Editing a minibinder against a DUF6984 domain-containing protein

The surface covered by this binder took in the loop-rich N-terminal stretch of a DUF6984 domain-containing protein, along with neighbouring strands and loops. It mixed exposed backbone, nonpolar patches and charged side chains, and the 66-residue minibinder met it mainly with its own strands.

The target sequence: MYRSTDINNFRPPSAVERELISELTAAEFPGRAEVIKQLQQCVVRLIDEDGSLEIGVPHAMAAPVLHRVPTELYGPDVDGVQISVLLHVVDGVCREIEIYKVDGTTIQRMPAIWHRFIPGPDETE

The starting binder: DTIKVTVTVNGKEVTLEGPVDPNDEYDGIGIQIIYDEEKKTATVFALIYIVQKRDFITLEKTVDLQ

Every structure and binding effect described here was inferred by computation, and none was measured.

1. The binder edits Y49→F and D55→E were expected to weaken the complex relative to the start. In strand 4, Y49 had rested against target F10 and E54 and hydrogen-bonded to E54, while D55 in strand 5 had formed a salt bridge with target R95. Phenylalanine lacks the hydroxyl and glutamate reaches farther, so either polar link might have suffered, but the mutant could not be placed reliably.

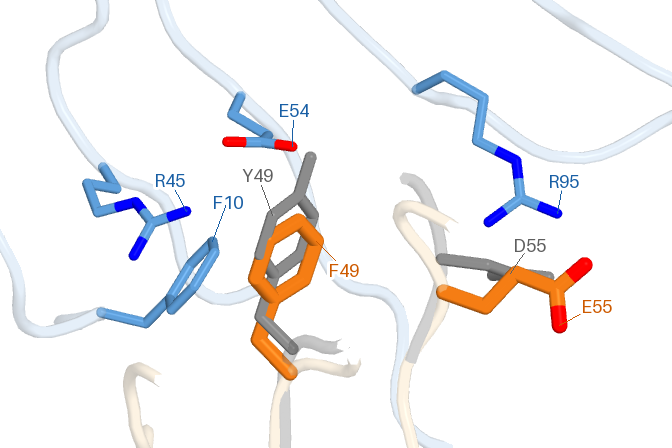
Y49→F and D55→E beside target F10, R45, E54 and R95, with old side chains gray, new ones orange and target residues blue. These views use one predicted model apiece and draw its polar contacts as dashes; the text counts only contacts that most of the models share.

2. As for I29→V and F56→K, the binder was predicted to bind far worse, with no dependable pose. I29 in strand 3 had used its backbone to bond with target N9 and F10, which valine could also do. F56 in strand 5 had covered target F10, I55 and G56, so a charge on that nonpolar patch seemed the likelier problem.

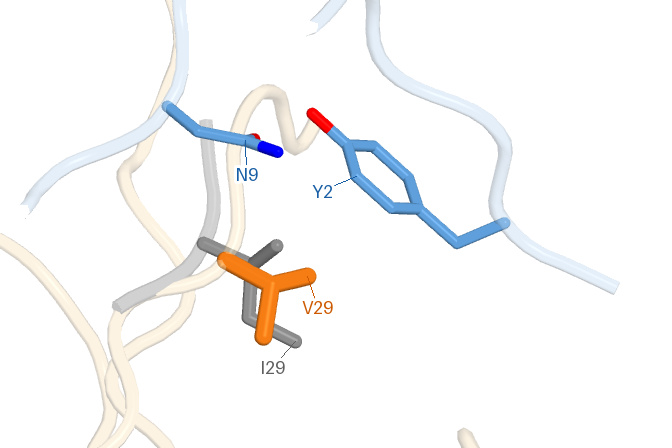
I29→V, laid onto the earlier pose, near target Y2 and N9.

3. With Q32→H and Y49→D, the modelled hold loosened greatly. Q32 in strand 3 had hydrogen-bonded to the backbone of target Q41. Aspartate at 49 removed the ring beside target F10 and may have repelled target E54, although the mutant's placement was too uncertain to tell.

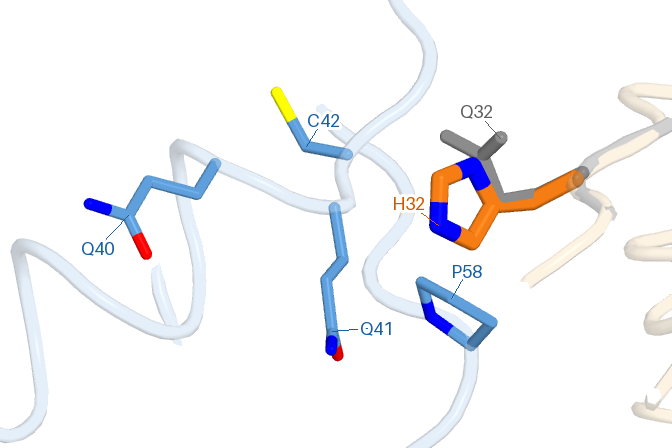
Q32→H, laid onto the earlier pose, near target Q40, Q41, C42 and P58.

4. G30→N and I34→R, both in strand 3, were expected to weaken the complex severely. G30 had only grazed target F10 and V43, and I34 had leaned on target Q41. No convincing arrangement emerged; crowding at 30 and a long, charged chain at 34 were both possible causes.

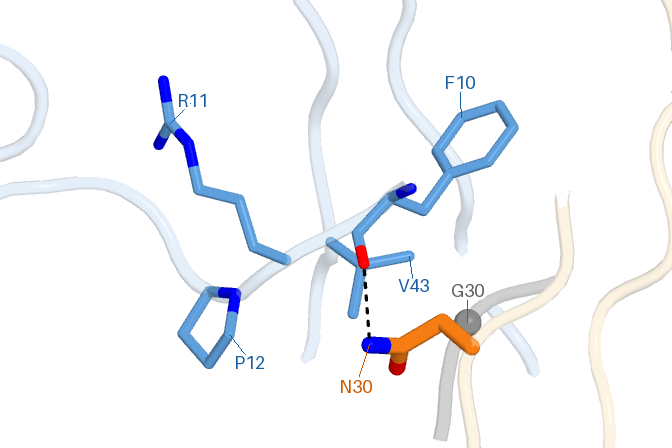
G30→N with target F10, R11, P12 and V43.

5. As for I29→Y and V51→L, the binder ended up with better predicted binding, and both edits entered the running best. Where I29 had offered backbone bonds to target N9 and F10, Y29 lay against target T5, I7 and N8 and paired its backbone with those of I7, N9 and F10. The broad ring plausibly helped seat this target loop along strand 3. Binder loop position 51 made no lasting contact before or after, though its contribution was not tested separately.

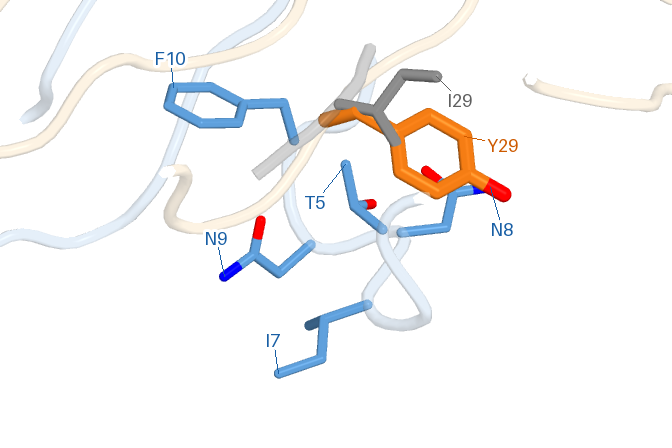
I29→Y with target T5, I7, N8, N9 and F10.

6. With L47→F and Y49→H, the computed hold became much looser than in the new running best, and the pose was unresolved. L47 in strand 4 had fitted against target G56, V57 and P58, where a rigid ring may have been too bulky. Histidine may also have fallen short of Y49's contacts with target F10, R45 and E54.

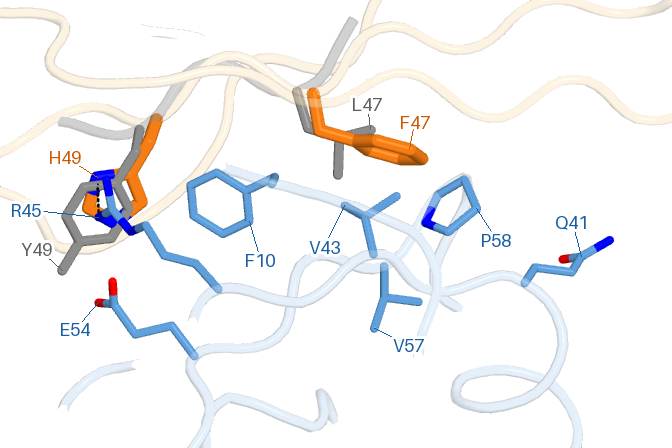
L47→F and Y49→H with target F10, R45, E54, V57 and P58.

7. D1→Y and Y29→E were expected to weaken the complex greatly, and gave no trustworthy pose. The binder's N-terminal D1 had no steady partner at this stage. Suspicion therefore fell on position 29, where a flexible acid replaced the ring that had lain along target T5, I7 and N8.

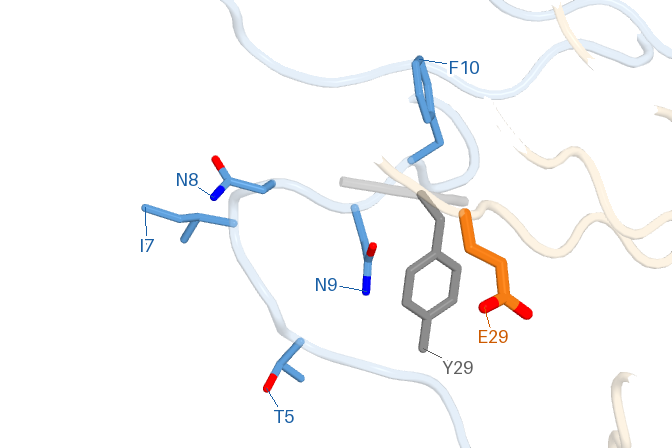
Y29→E with target T5, I7, N8, N9 and F10.

8. As for G30→R and F56→Y, predicted binding was far worse, with the binder's position uncertain. G30 had sat just within reach of target N8 and F10, perhaps leaving no room for arginine. Tyrosine kept the ring at 56 but added a hydroxyl that the patch at target F10, I55 and G56 might not have accommodated.

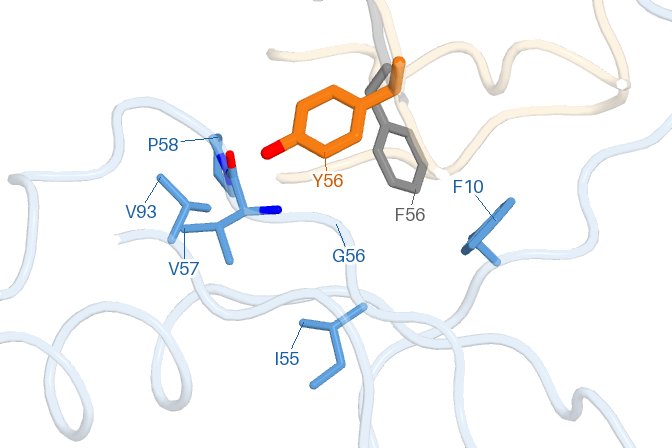
F56→Y, laid onto the earlier pose, near target F10, I55, G56 and V93.

9. With Y29→Q and E37→K, the modelled hold loosened sharply. Q29 kept the backbone pairing with target F10 but lost the bonds to I7 and N9 and the packing against T5, I7 and N8. Binder loop position 37 had no stable contact in either form. This suggested that the tyrosine side chain supported the backbone bonds around it.

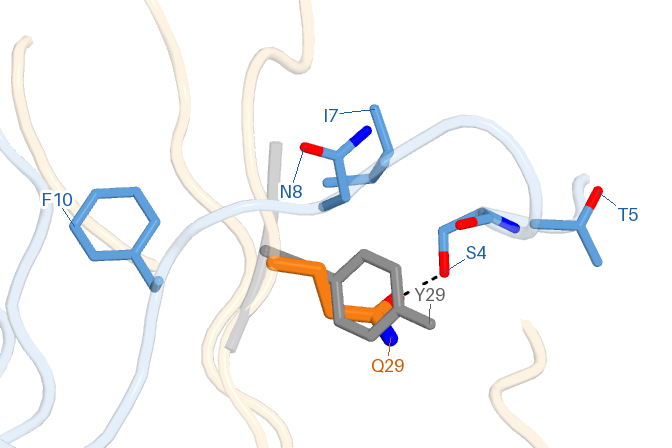
Y29→Q with target S4, T5, I7, N8 and F10.

10. F45→L and D55→E were expected to leave the complex much weaker. F45 in strand 4 had spanned target P58 and H59, whereas leucine reached only P58. Position 55 merely brushed target R95 before and after. Aromatic rings sit well against proline and histidine, so the lost ring was the more plausible cause.

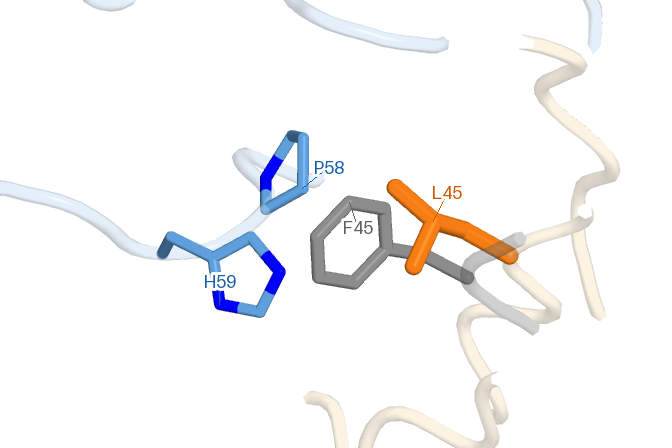
F45→L with target P58 and H59.

11. As for Q32→M and F45→A, the binder was computed to bind far worse and could not be positioned with confidence. Q32 had touched target P58 and donated a hydrogen bond to the backbone of Q41, which methionine's side chain cannot do. Alanine removed the ring that had covered target P58 and H59.

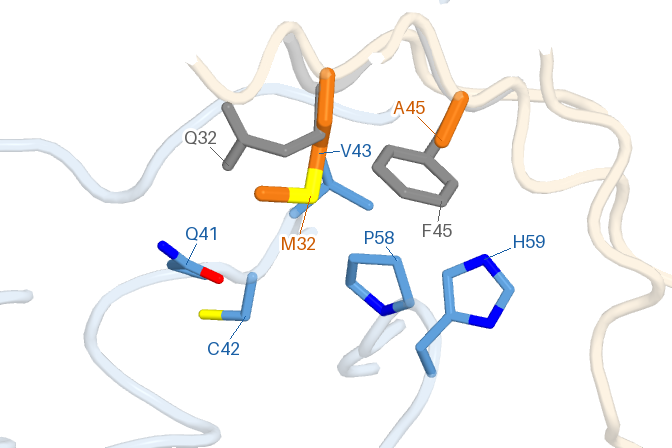
Q32→M and F45→A with target Q41, C42, V43, P58 and H59.

12. With Y29→D and F56→Y, the predicted hold slackened greatly, leaving no clear pose. A short acid was unlikely to replace tyrosine's packing along target T5, I7 and N8. That loss could have hidden any effect of the new hydroxyl near target F10, I55 and G56.

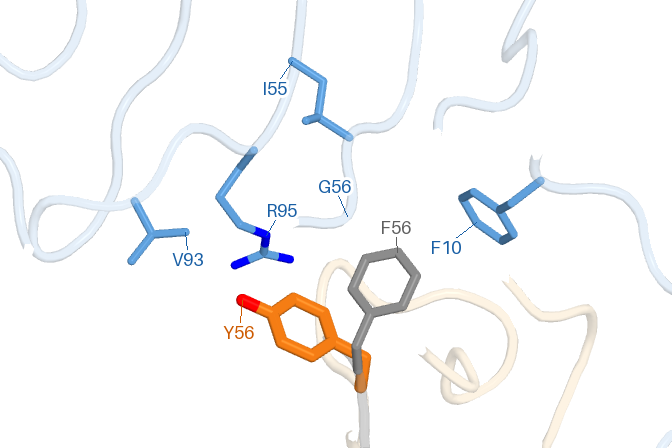
F56→Y, laid onto the earlier pose, near target F10, I55, G56, V93 and R95.

13. Y29→M and L47→A were expected to weaken the complex severely. Methionine is nonpolar but lacks the flat face that Y29 had presented to target T5, I7 and N8. Alanine probably left a gap where L47 had met target G56, V57 and P58. Without a reliable structure, neither explanation could be checked.

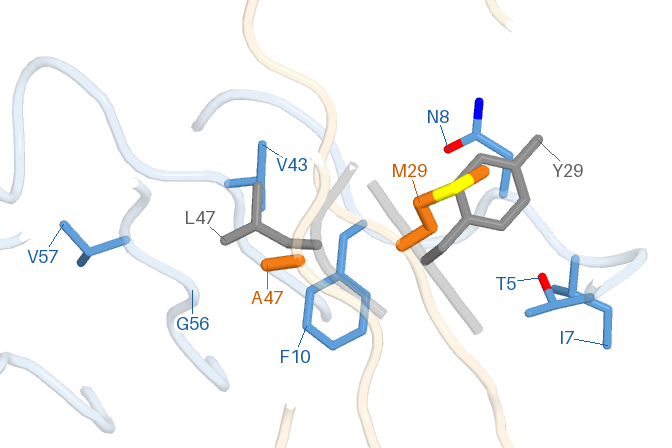
Y29→M and L47→A, laid onto the earlier pose, near target T5, I7, N8, G56 and V57.

14. As for K4→D and G30→V, predicted binding was far worse and the pose unsettled. K4 in strand 1 had no persistent target contact, while G30 lay near target N8 and F10. Asparagine, arginine and now valine had all fared badly at 30, hinting at a need for glycine, although each came with a second edit.

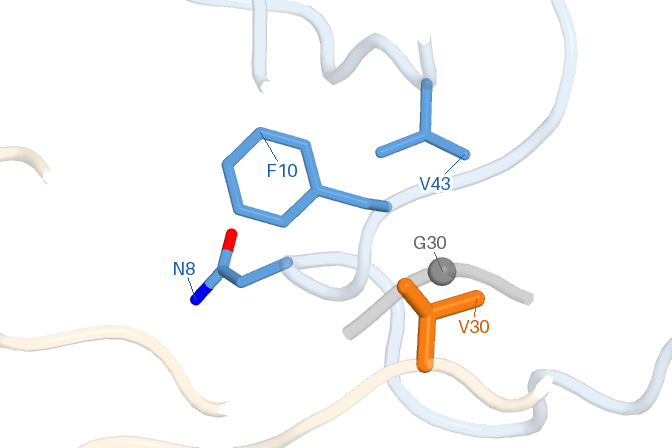
G30→V with target N8, F10 and V43.

15. With Y29→K and F56→Y, the computed hold loosened greatly, and no credible placement remained. Lysine gave up the ring against target T5, I7 and N8. Tyrosine again altered the side chain facing target F10, I55 and G56, but it never appeared alone, so its own cost stayed unknown.

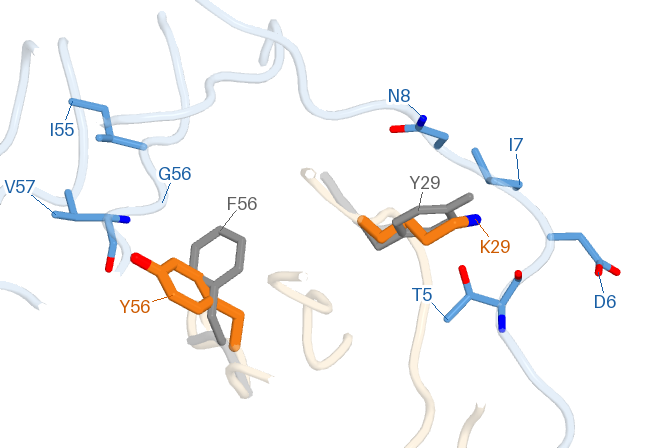
F56→Y and Y29→K, laid onto the earlier pose, near target T5, I7, N8, I55 and G56.

16. Y49→F and Q52→N were expected to strengthen the complex, and both were carried into the running best. F49 still lay against target F10 and E54 but gave up the hydrogen bond to E54 and the contact with R45. Binder loop position 52 had no steady partner either way. The contacts did not explain the gain, but the hydroxyl appeared dispensable here. The first mutant's setback may thus have reflected D55→E or the different background.

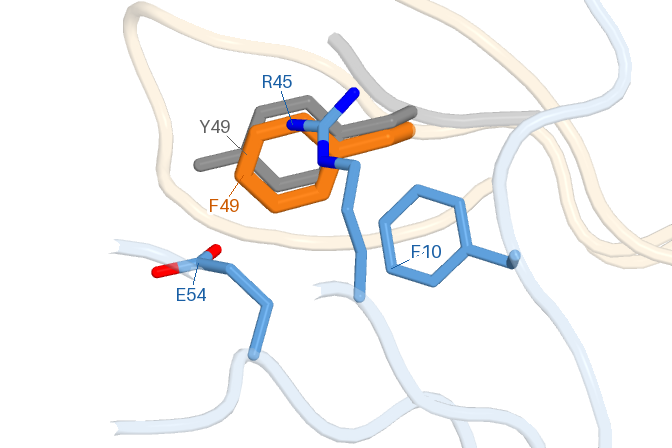
Y49→F with target F10, R45 and E54.

17. As for I31→V and F49→K, the binder was predicted to bind better, and this mutant became the running best. K49 preserved the packing against target F10 and E54 and added a salt bridge to E54, while binder R54 lost its own bridge to that residue. Lysine's hydrocarbon stem and charged tip plausibly suited a site with a ring beside an acid. In strand 3, I31 had skimmed target N8 and V43, and V31 skimmed F10, P12 and V43. Binder Q32 also gained contact with target P12 and moved its hydrogen bond from the backbone of Q41 to that of C42, so either edit could have contributed.

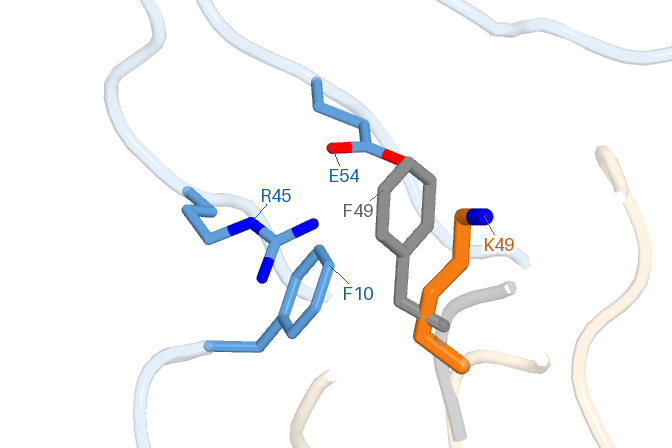
F49→K with target F10, R45 and E54.

18. With I3→Y and F45→A, the modelled hold became far looser. In strand 1, Y3 lost the contact that I3 had made with target R3, and A45 no longer engaged target P58 or H59. Binder Y29 also let go of target T5, and K49 lost its salt bridge. New bridges from binder R54 and D55 to target D91 and R95, respectively, apparently did not compensate, and R54 now sat near the like charge of R95.

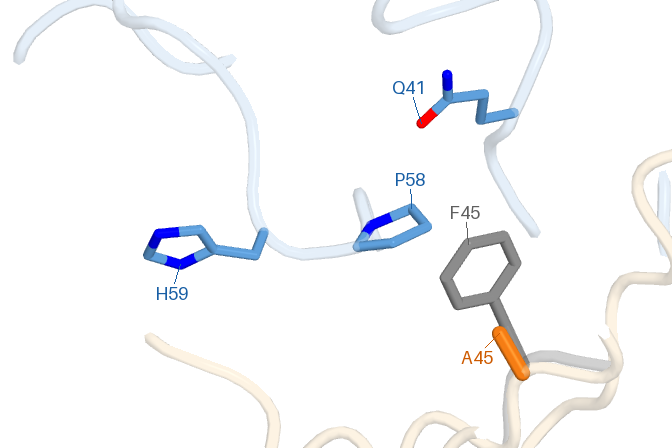
F45→A with target Q41, P58 and H59.

19. D1→E and Y29→K were expected to weaken the complex greatly. In the running best, D1 had a salt bridge with target R3, which E1 did not keep. K29 retained only the backbone pairing with target F10, just as glutamine had, again pointing to the value of the ring. Binder K49 also came close to the positive charge of target R45.

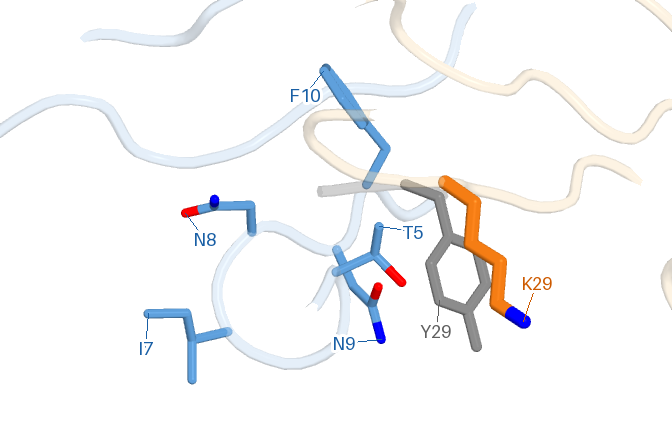
Y29→K with target T5, I7, N8, N9 and F10.

The best design overall was mutant 17, which differed from the start by I29→Y, I31→V, Y49→K, V51→L and Q52→N. It was predicted to bind far better than the starting binder, with a confidently modelled interface.

Its sequence: DTIKVTVTVNGKEVTLEGPVDPNDEYDGYGVQIIYDEEKKTATVFALIKILNKRDFITLEKTVDLQ

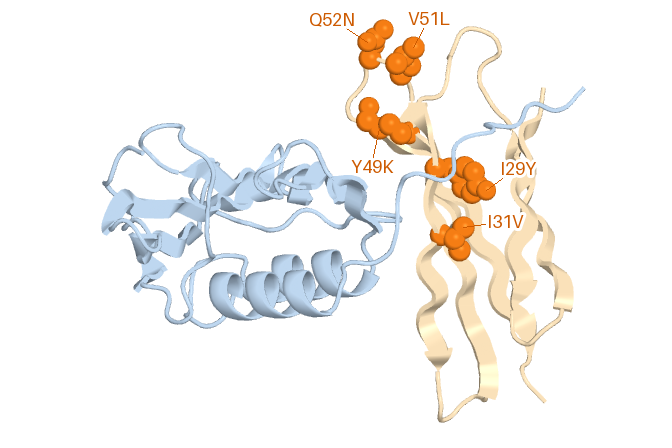
The whole final complex, with the target pale blue, the binder pale orange and the side chains that differ from the start as orange spheres.

So what did this target want from a binder? The predictions favored tyrosine at binder position 29, lying along target T5, I7 and N8 with its backbone paired to that loop. They favored keeping a nonpolar face, with F45 on target P58 and H59, L47 on target V43 and G56 to P58, and F56 on target F10, I55 and G56. At binder position 49, the preferred design had lysine, which could both rest on target F10 and pair with E54. Around these, binder Q32 bonded to target backbone, I34 leaned on target Q41, D27 bridged to target R45, and the binder's first four residues engaged target M1 to R3.

The predictions argued against charged or flexible replacements for Y29, any side chain in place of G30, smaller residues at 45, alanine or phenylalanine at 47, aspartate or histidine at 49, and added polarity at 56. Because the edits came in pairs, these warnings were inferences, best supported at 29 and 45, where repeated setbacks coincided with lost contacts in the models.